Client: How does a small protein grip a surface that mixes exposed aromatic and aliphatic side chains with charges of both signs? That is the problem on this PilZ domain-containing protein from Hydrogenovibrio, and my starting point is a 90-residue minibinder.

Target: MLFNNPSVHTERAARVRGQTVTVDAVLTEISISGVVVISPKRASIGTRVEVFFEIPAKGYFRELSTTGFVEHFHSADNGFLLGIRFEDVPDEIKDYIQDFIDYKERLHQLGKKTHHKPDNS

Starting binder: NDDDDDFDDEDFSSDFSLRSRLASLSRSERKRILRMLYRDFKVLYKRFKKKGFSDEEIFKVFVKIFKKRYGPSYVGDYVFVVLRRIKASQ

In silico complex, binder last:
């Protein structure tokens, strides 16, 4: 769960653009309402940013961007963990994110079932 | 037991797109790979559907084929994209 919506963990390149600087970050969690990234630079709660990332959705690799606000931050060994709540996500982008979440959930369930398959044929 | 339990769930649950060799490909190289996979997998998809295989079963087979052909660095993202395109064309 991320921002009261189902989420999935991932490890994907992202860029985060603030008012004066853009940084390369790692996207580690995504929901239709927001993302978690690891950033080399900290950002205060309430900072408005733009997040750029790519996911496979609806038959294509989709390069997406959306704006949001830093709602949480936390220092970590490899940077700053930022929780970014999206502000006004177009329905099309929500649909792409949902399609990606469904795919990752399917993969997760598939991995669990294949672990318990004893078939020799 | 070792042969029959050889499904590696890391292939299905792992998310390593940041570290994937596929992330280093140019957009034109990526498109060429997708086009080639679409052609090959569209035929196989039809064959497996006629034999009564579910989309889930077909996805697993395609991930195994992709992994053998391109190595473990290429994740199921390409298979997922291709299968969505094949289903959309039905």
């Amino acid at each position: 769960m991320l921002f009261n919506n189902p989420s999935v963990h991932t490890e994907r390149a992202a860029r985060v653009r603030g008012q004066t600087v853009t940084v390369d970050a790692v996207l580690t969690e995504i929901s239709i309402s927001g993302v978690v990234v690891i950033s080399p630079k900290r950002a205060s709660i309430g900072t408005r940013v733009e997040v750029f990332f790519e996911i496979p959705a609806k038959g294509y690799f989709r390069e997406l961007s959306t704006t949001g606000f830093v709602e949480h931050f936390h220092s970590a060994d490899n940077g700053f963990l930022l929780g970014i709540r999206f502000e006004d996500v177009p329905d099309e982008i929500k649909d792409y994110i949902q399609d990606f979440i469904d795919y990752k959930e399917r993969l997760h369930q598939l991995g669990k079932k294949t672990h318990h398959k004893p078939d020799n044929s | 037991n070792d042969d029959d339990d050889d499904f590696d769930d890391e292939d299905f649950s792992s998310d390593f797109s940041l570290r994937s060799r596929l992330a280093s490909l140019s957009r034109s190289e990526r498109k060429r790979i997708l086009r080639m996979l679409y052609r090959d997998f569209k035929v196989l998809y039809k064959r497996f559907k006629k034999k009564g295989f579910s989309d889930e079963e077909i996805f697993k087979v395609f991930v195994k084929i992709f992994k053998k052909r391109y190595g473990p660095s290429y994740v199921g993202d390409y298979v997922f994209v291709v299968l969505r395109r094949i289903k959309a064309s039905q």

Consultant: It has to cover the greasy patches without burying a charge unpaired. Every structure and binding verdict here is computed, not measured.

Client: Take R84T. The binder's R84, in helix 4, forms a salt bridge with the target's D99. Is predicted binding worse or better?

Consultant: Much better, and this mutant becomes the current lead. The pose shifts, T84 packs against the target's loop at K58 and G59, and the binder's E56 loses its bridge to the target's R106. A short, neutral side chain probably sits more easily than arginine beside that lysine-bearing loop.

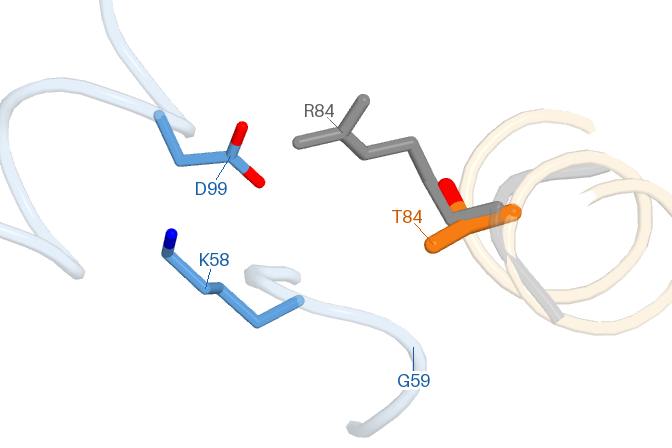
R84T with the target's K58, G59 and D99, showing the old side chain in gray, the new one in orange and target residues in blue. Each close-up shows one of several predicted models, with close polar atoms joined by dashes; the discussion ignores those that don't recur across predictions.

Client: In the binder, R30 of helix 2 pairs with the target's E54 and leans on its F61, the loop residue Y74 touches the target's R12, and D8 has no lasting contact. Is D8P+R30S+Y74L an improvement?

Consultant: No, a predicted regression. S30 only grazes F61, and neither P8 nor L74 engages the target. The lost charge pair and aromatic contact are both suspects, but these substitutions cannot be separated here.

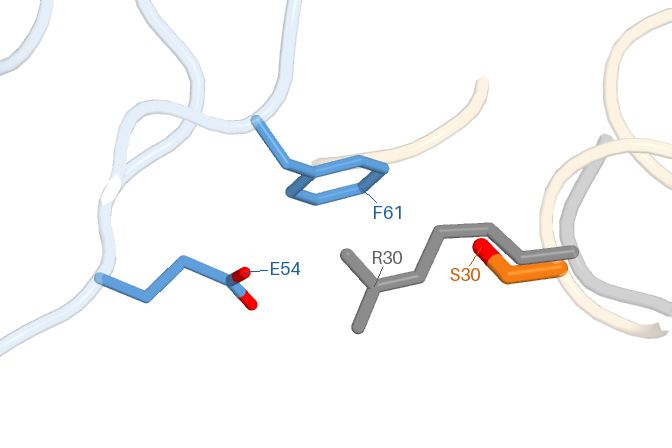
R30S with the target's E54 and F61.

Client: Which direction does binding move with Y74V alone, replacing the binder ring that rests on the target's R12?

Consultant: Downward, in the model. V74 makes no stable contact. An aromatic ring can lie along an arginine side chain, and valine is probably too short to do the same.

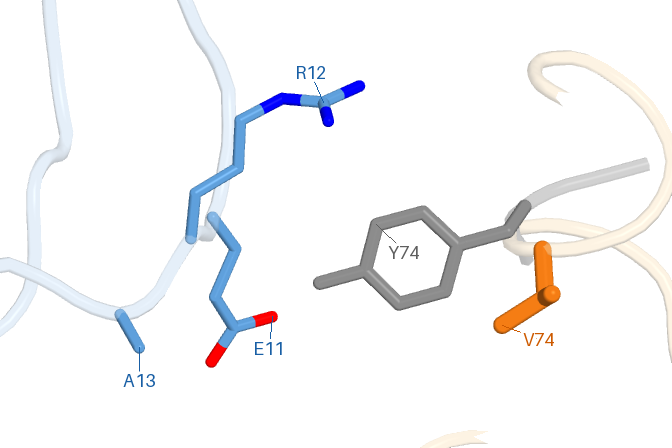
Y74V with the target's E11, R12 and A13.

Client: R19N+R30W+Y74Q changes the binder's R19, in helix 1, which brushes the target's E11, along with the residues meeting its E54, F61 and R12. Does this mutant hold on as well?

Consultant: No, its predicted hold is far weaker. None of the new side chains settles on the target. The binder's R27 picks up E54 in the shifted pose, but that evidently does not make up for the combined losses.

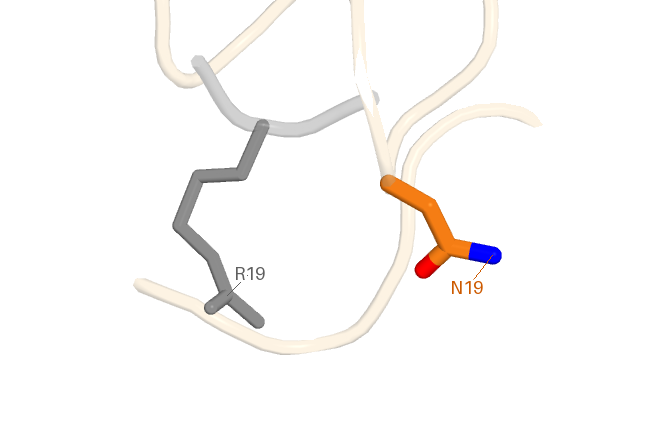
R19N, with the old binder laid onto the new pose.

Client: The binder's F59, in helix 3, lies against Y103, L107 and L110 on a target helix. Would F59M bind better or worse than the current lead?

Consultant: About the same, by prediction, so F59 stays. M59 keeps only the Y103 contact. A flexible hydrophobic side chain seems adequate here, even without reaching the leucines.

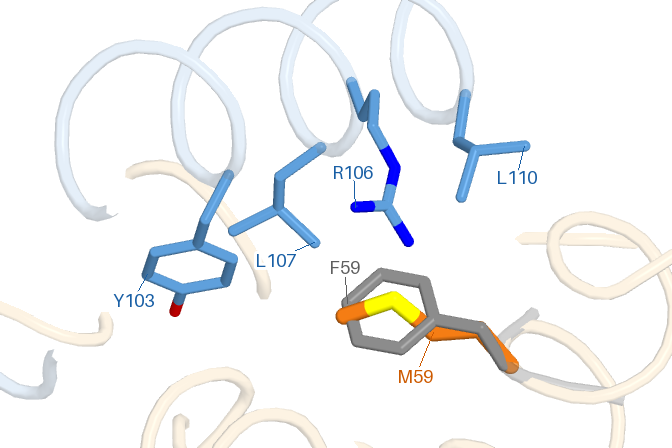
F59M with the target's Y103, R106, L107 and L110.

Client: Is binding worse or better with just R30H, at the binder arginine that meets the target's E54 and F61?

Consultant: The prediction is worse. H30 holds neither partner, although the binder's E56 regains its bridge to the target's R106. Histidine is shorter and mostly uncharged, which likely makes it a poor partner for the glutamate.

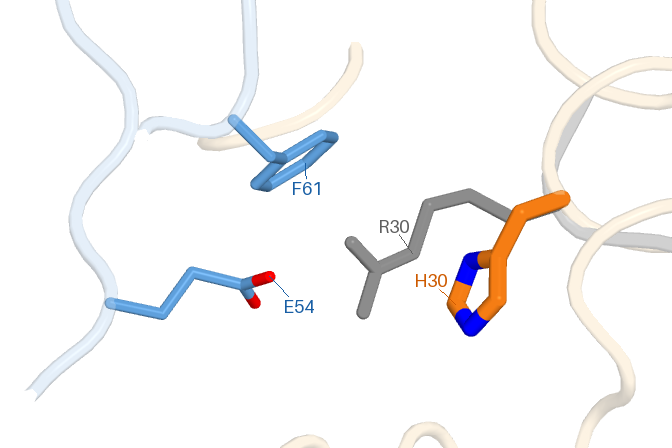
R30H with the target's E54 and F61.

Client: In binder helix 4, D77 bridges to the target's R12, hydrogen-bonds with its Y103 and packs against its P56 and F61. The neighboring Y78 also touches F61, while D8 has no steady partner. Does D8N+D77L+Y78V improve binding?

Consultant: No, it is a large predicted setback. No reliable pose emerges, so the new contacts are unknown. Leucine cannot supply aspartate's charge or side-chain hydrogen bonding, a plausible cause, though the missing tyrosine ring could matter too.

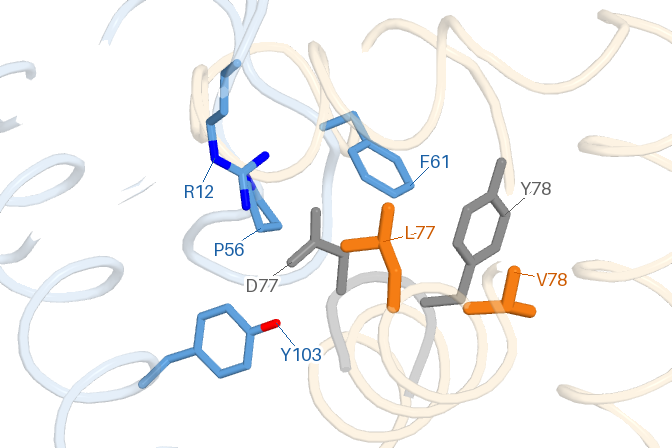
D77L and Y78V on the earlier design's pose, with the target's R12, P56, F61 and Y103.

Client: Which way does it go with K60M+K64I+D77L? Besides that aspartate, this changes two lysines in binder helix 3: K60, which rests on the target's L110, and K64, which has no regular contact.

Consultant: Sharply downward in the prediction, again without a trustworthy pose. D77L is common to both mutants, which strengthens the suspicion that the polar network matters, though neither isolates it.

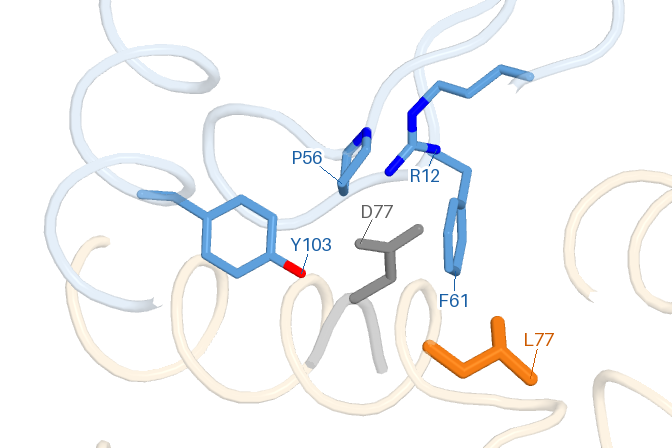
D77L on the earlier design's pose, with the target's R12, P56, F61 and Y103.

Client: With R30I, an aliphatic residue replaces the binder's link to the target's E54 and F61. Is the grip as good?

Consultant: No, it is predicted to hold less well. I30 engages neither residue. The binder's D15 and E56 gain contacts with the target's R12 and L110 respectively, but these apparently cannot replace the charge pair.

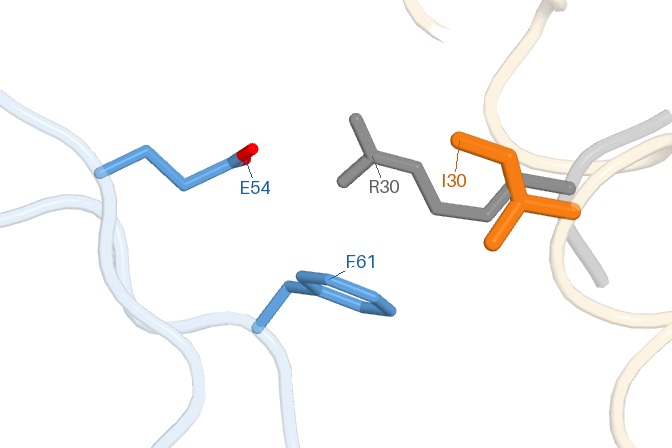
R30I with the target's E54 and F61.

Client: The binder's L34, a turn further along helix 2, also packs against the target's F61. Would L34Y do better or worse than the current lead?

Consultant: Worse, according to the model. Y34 makes no lasting contact, and the binder's R30 slips off F61 too. The larger ring may not fit among the side chains gathered there.

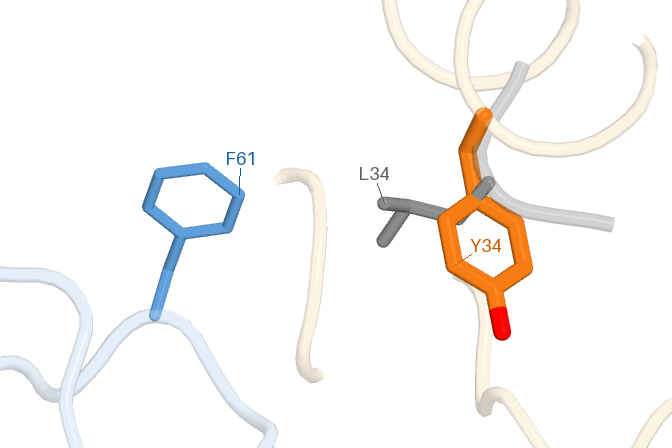
L34Y with the target's F61.

Client: R30F+K64R+F80M changes the binder's partner for the target's E54 and F61, the uninvolved K64, and F80 in helix 4, which lies against the target's P56 and Y103. Worse or better?

Consultant: Far worse by prediction, with no dependable pose. Losing the charge at binder position 30 probably contributes, so this says little about methionine at 80 by itself.

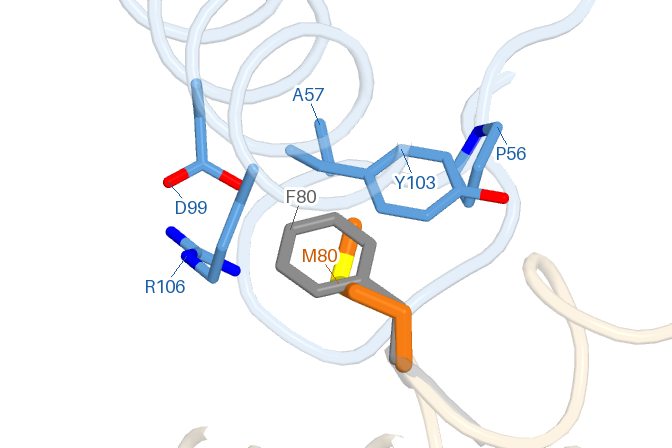
F80M with the target's P56, D99, Y103 and R106.

Client: Is F48W+E56D+F80Y an improvement? In the current lead, F48 in helix 2 and E56 in helix 3 have no stable contacts, and F80 touches the target's P56 and Y103.

Consultant: Yes, a predicted improvement, and all three substitutions enter the current lead. Y80 keeps the ring's packing and adds a hydrogen bond to the target's D99. D56 bridges to the target's R106 and touches its L110. W48 stays off the target, and the binder's F59 loses the target's Y103. The new polar pairings are a likely explanation, but no single substitution can take the credit.

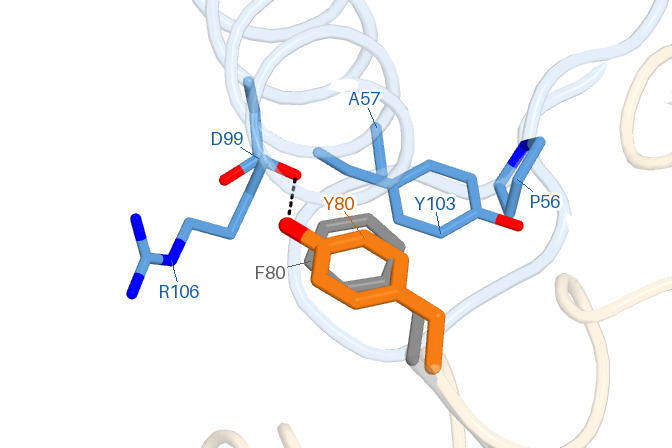
F80Y with the target's P56, D99, Y103 and R106.

Client: Where does binding move with F53Y, at a binder loop residue without a steady target contact?

Consultant: Nowhere; the prediction stays essentially flat and the lead is unchanged. Y53 finds no partner either, so its hydroxyl presumably has nothing to add.

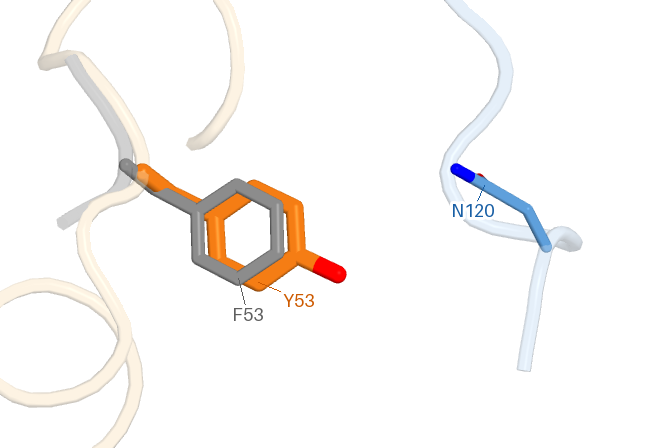
F53Y with the target's N120.

Client: Does the binder hold on as well with R30K, at the arginine touching the target's E54 and F61?

Consultant: Yes, about as well in the model, though the lead keeps arginine. K30 preserves the E54 salt bridge and gives up F61. Set beside histidine and isoleucine, this suggests that a long, positively charged side chain is what counts.

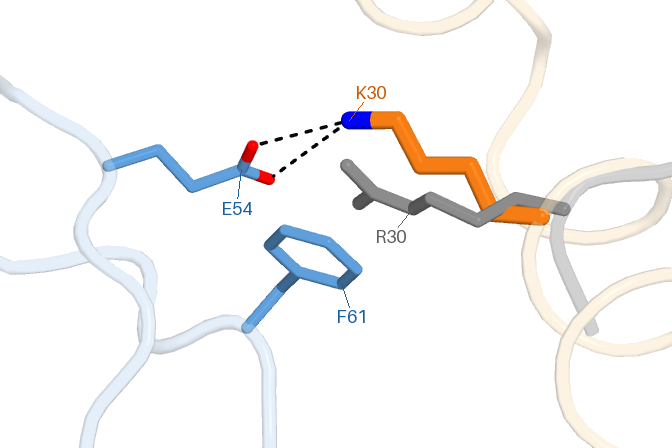
R30K with the target's E54 and F61.

Client: Would D2Q+D3S+R30V fare better or worse? The binder's D2 and D3 are loop residues with no firm contacts, and R30 has its usual partners, the target's E54 and F61.

Consultant: It is predicted to bind worse than the current lead. Q2 and S3 remain unengaged, and the binder's K60 gains the target's T114. V30 touches F61 but cannot pair with E54, the reverse of lysine. That again points to the charge, although valine is not the only change.

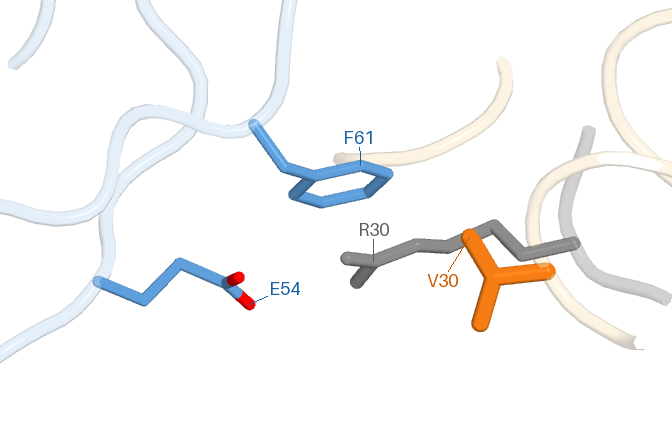
R30V with the target's E54 and F61.

Client: Is L34M+D56N+R85G worse or better? The binder's L34 meets the target's F61, and D56 its R106 and L110. R85, in helix 4, hydrogen-bonds to the backbone of the target's G59 and packs against that residue and Y60.

Consultant: Much worse, as modelled. M34 scarcely reaches F61, N56 keeps its neighbors but loses the salt bridge, and G85 has no steady contact. Glycine may also loosen the helix. Any or all of these could be responsible.

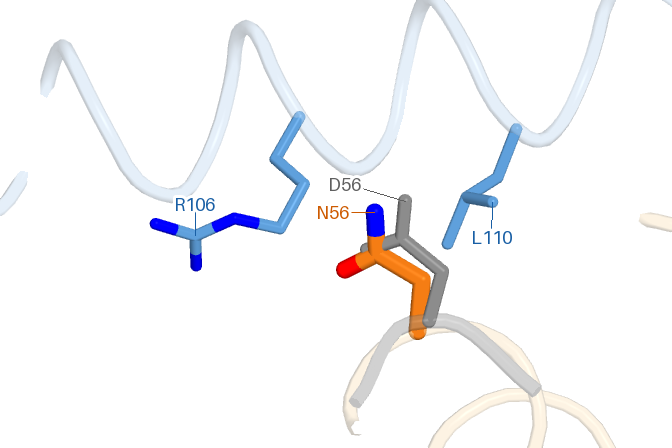
D56N with the target's R106 and L110.

Client: Does N1A+F7W+E57K improve matters? The binder's N1 and F7 are in the opening loop and E57 is in helix 3, none in regular contact with the target.

Consultant: No, predicted binding is neither better nor worse, and the lead stands. W7 reaches the target's T114, while A1 and K57 stay clear. That added contact is perhaps too peripheral to count.

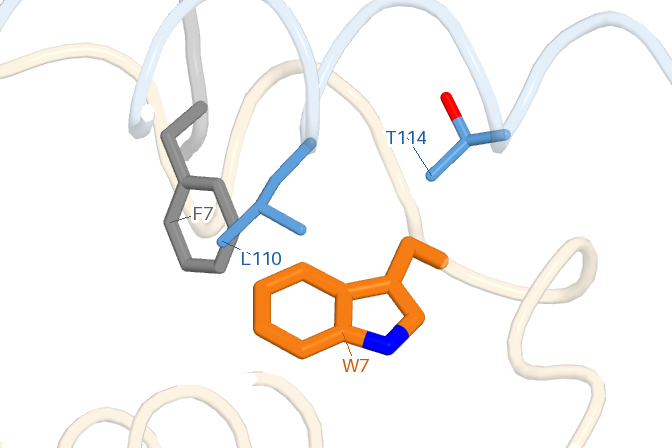
F7W with the target's L110 and T114, the old binder laid onto the new pose.

Client: The binder's F59 now packs against the target's L107 and L110. Which direction does F59D take binding?

Consultant: Downward, the model predicts. D59 only skims the target's R106 and L110, and the binder's D56 loses L110. Since methionine is tolerated in the earlier lead, the likely trouble is placing a short, charged group against a hydrophobic patch.

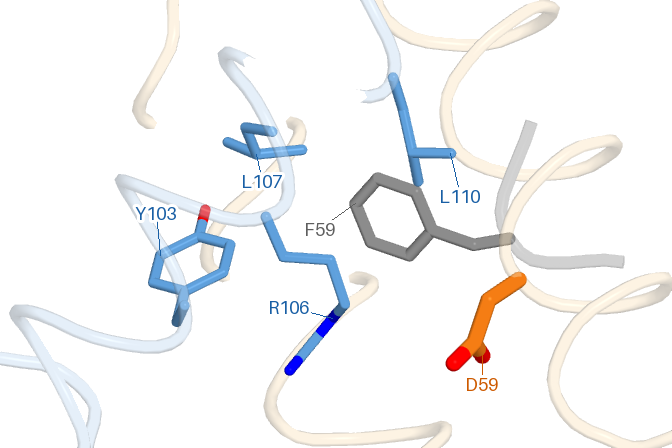
F59D with the target's Y103, R106, L107 and L110.

Client: Which design comes out best overall?

Consultant: The one carrying F48W+E56D+F80Y+R84T. It is predicted to bind far better than the start, with a confidently modelled interface.

Final binder: NDDDDDFDDEDFSSDFSLRSRLASLSRSERKRILRMLYRDFKVLYKRWKKKGFSDDEIFKVFVKIFKKRYGPSYVGDYVYVVLTRIKASQ

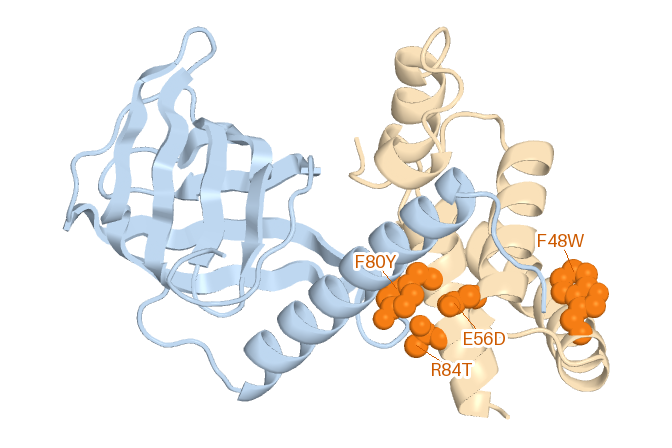
The whole final complex, with the target in pale blue, the binder in pale orange and side chains that differ from the start as orange spheres.

Client: So what does this target want from a binder?

Consultant: The predictions favor a hydrophobic center with matched polar groups around it. Binder helix 4 carries much of the interface: Y78 and V81 cover the target's F61, with V81 also reaching its P56, and a short, neutral T84 fits its K58 and G59. The best design also has D77 pairing with the target's R12 and Y103, Y80 bonding to its D99, and R85 holding its G59 backbone, though their individual worth is less certain.

In binder helix 2, the predictions favor arginine or lysine at 30 for the target's E54, and leucine over tyrosine at 34. In helix 3, they favor a hydrophobic residue at 59 facing the target's helix, and probably aspartate at 56 for its R106. Tyrosine is best retained at binder position 74. They argue against an uncharged residue at 30, an aspartate at 59, a return to arginine at 84 and, more tentatively, leucine at 77.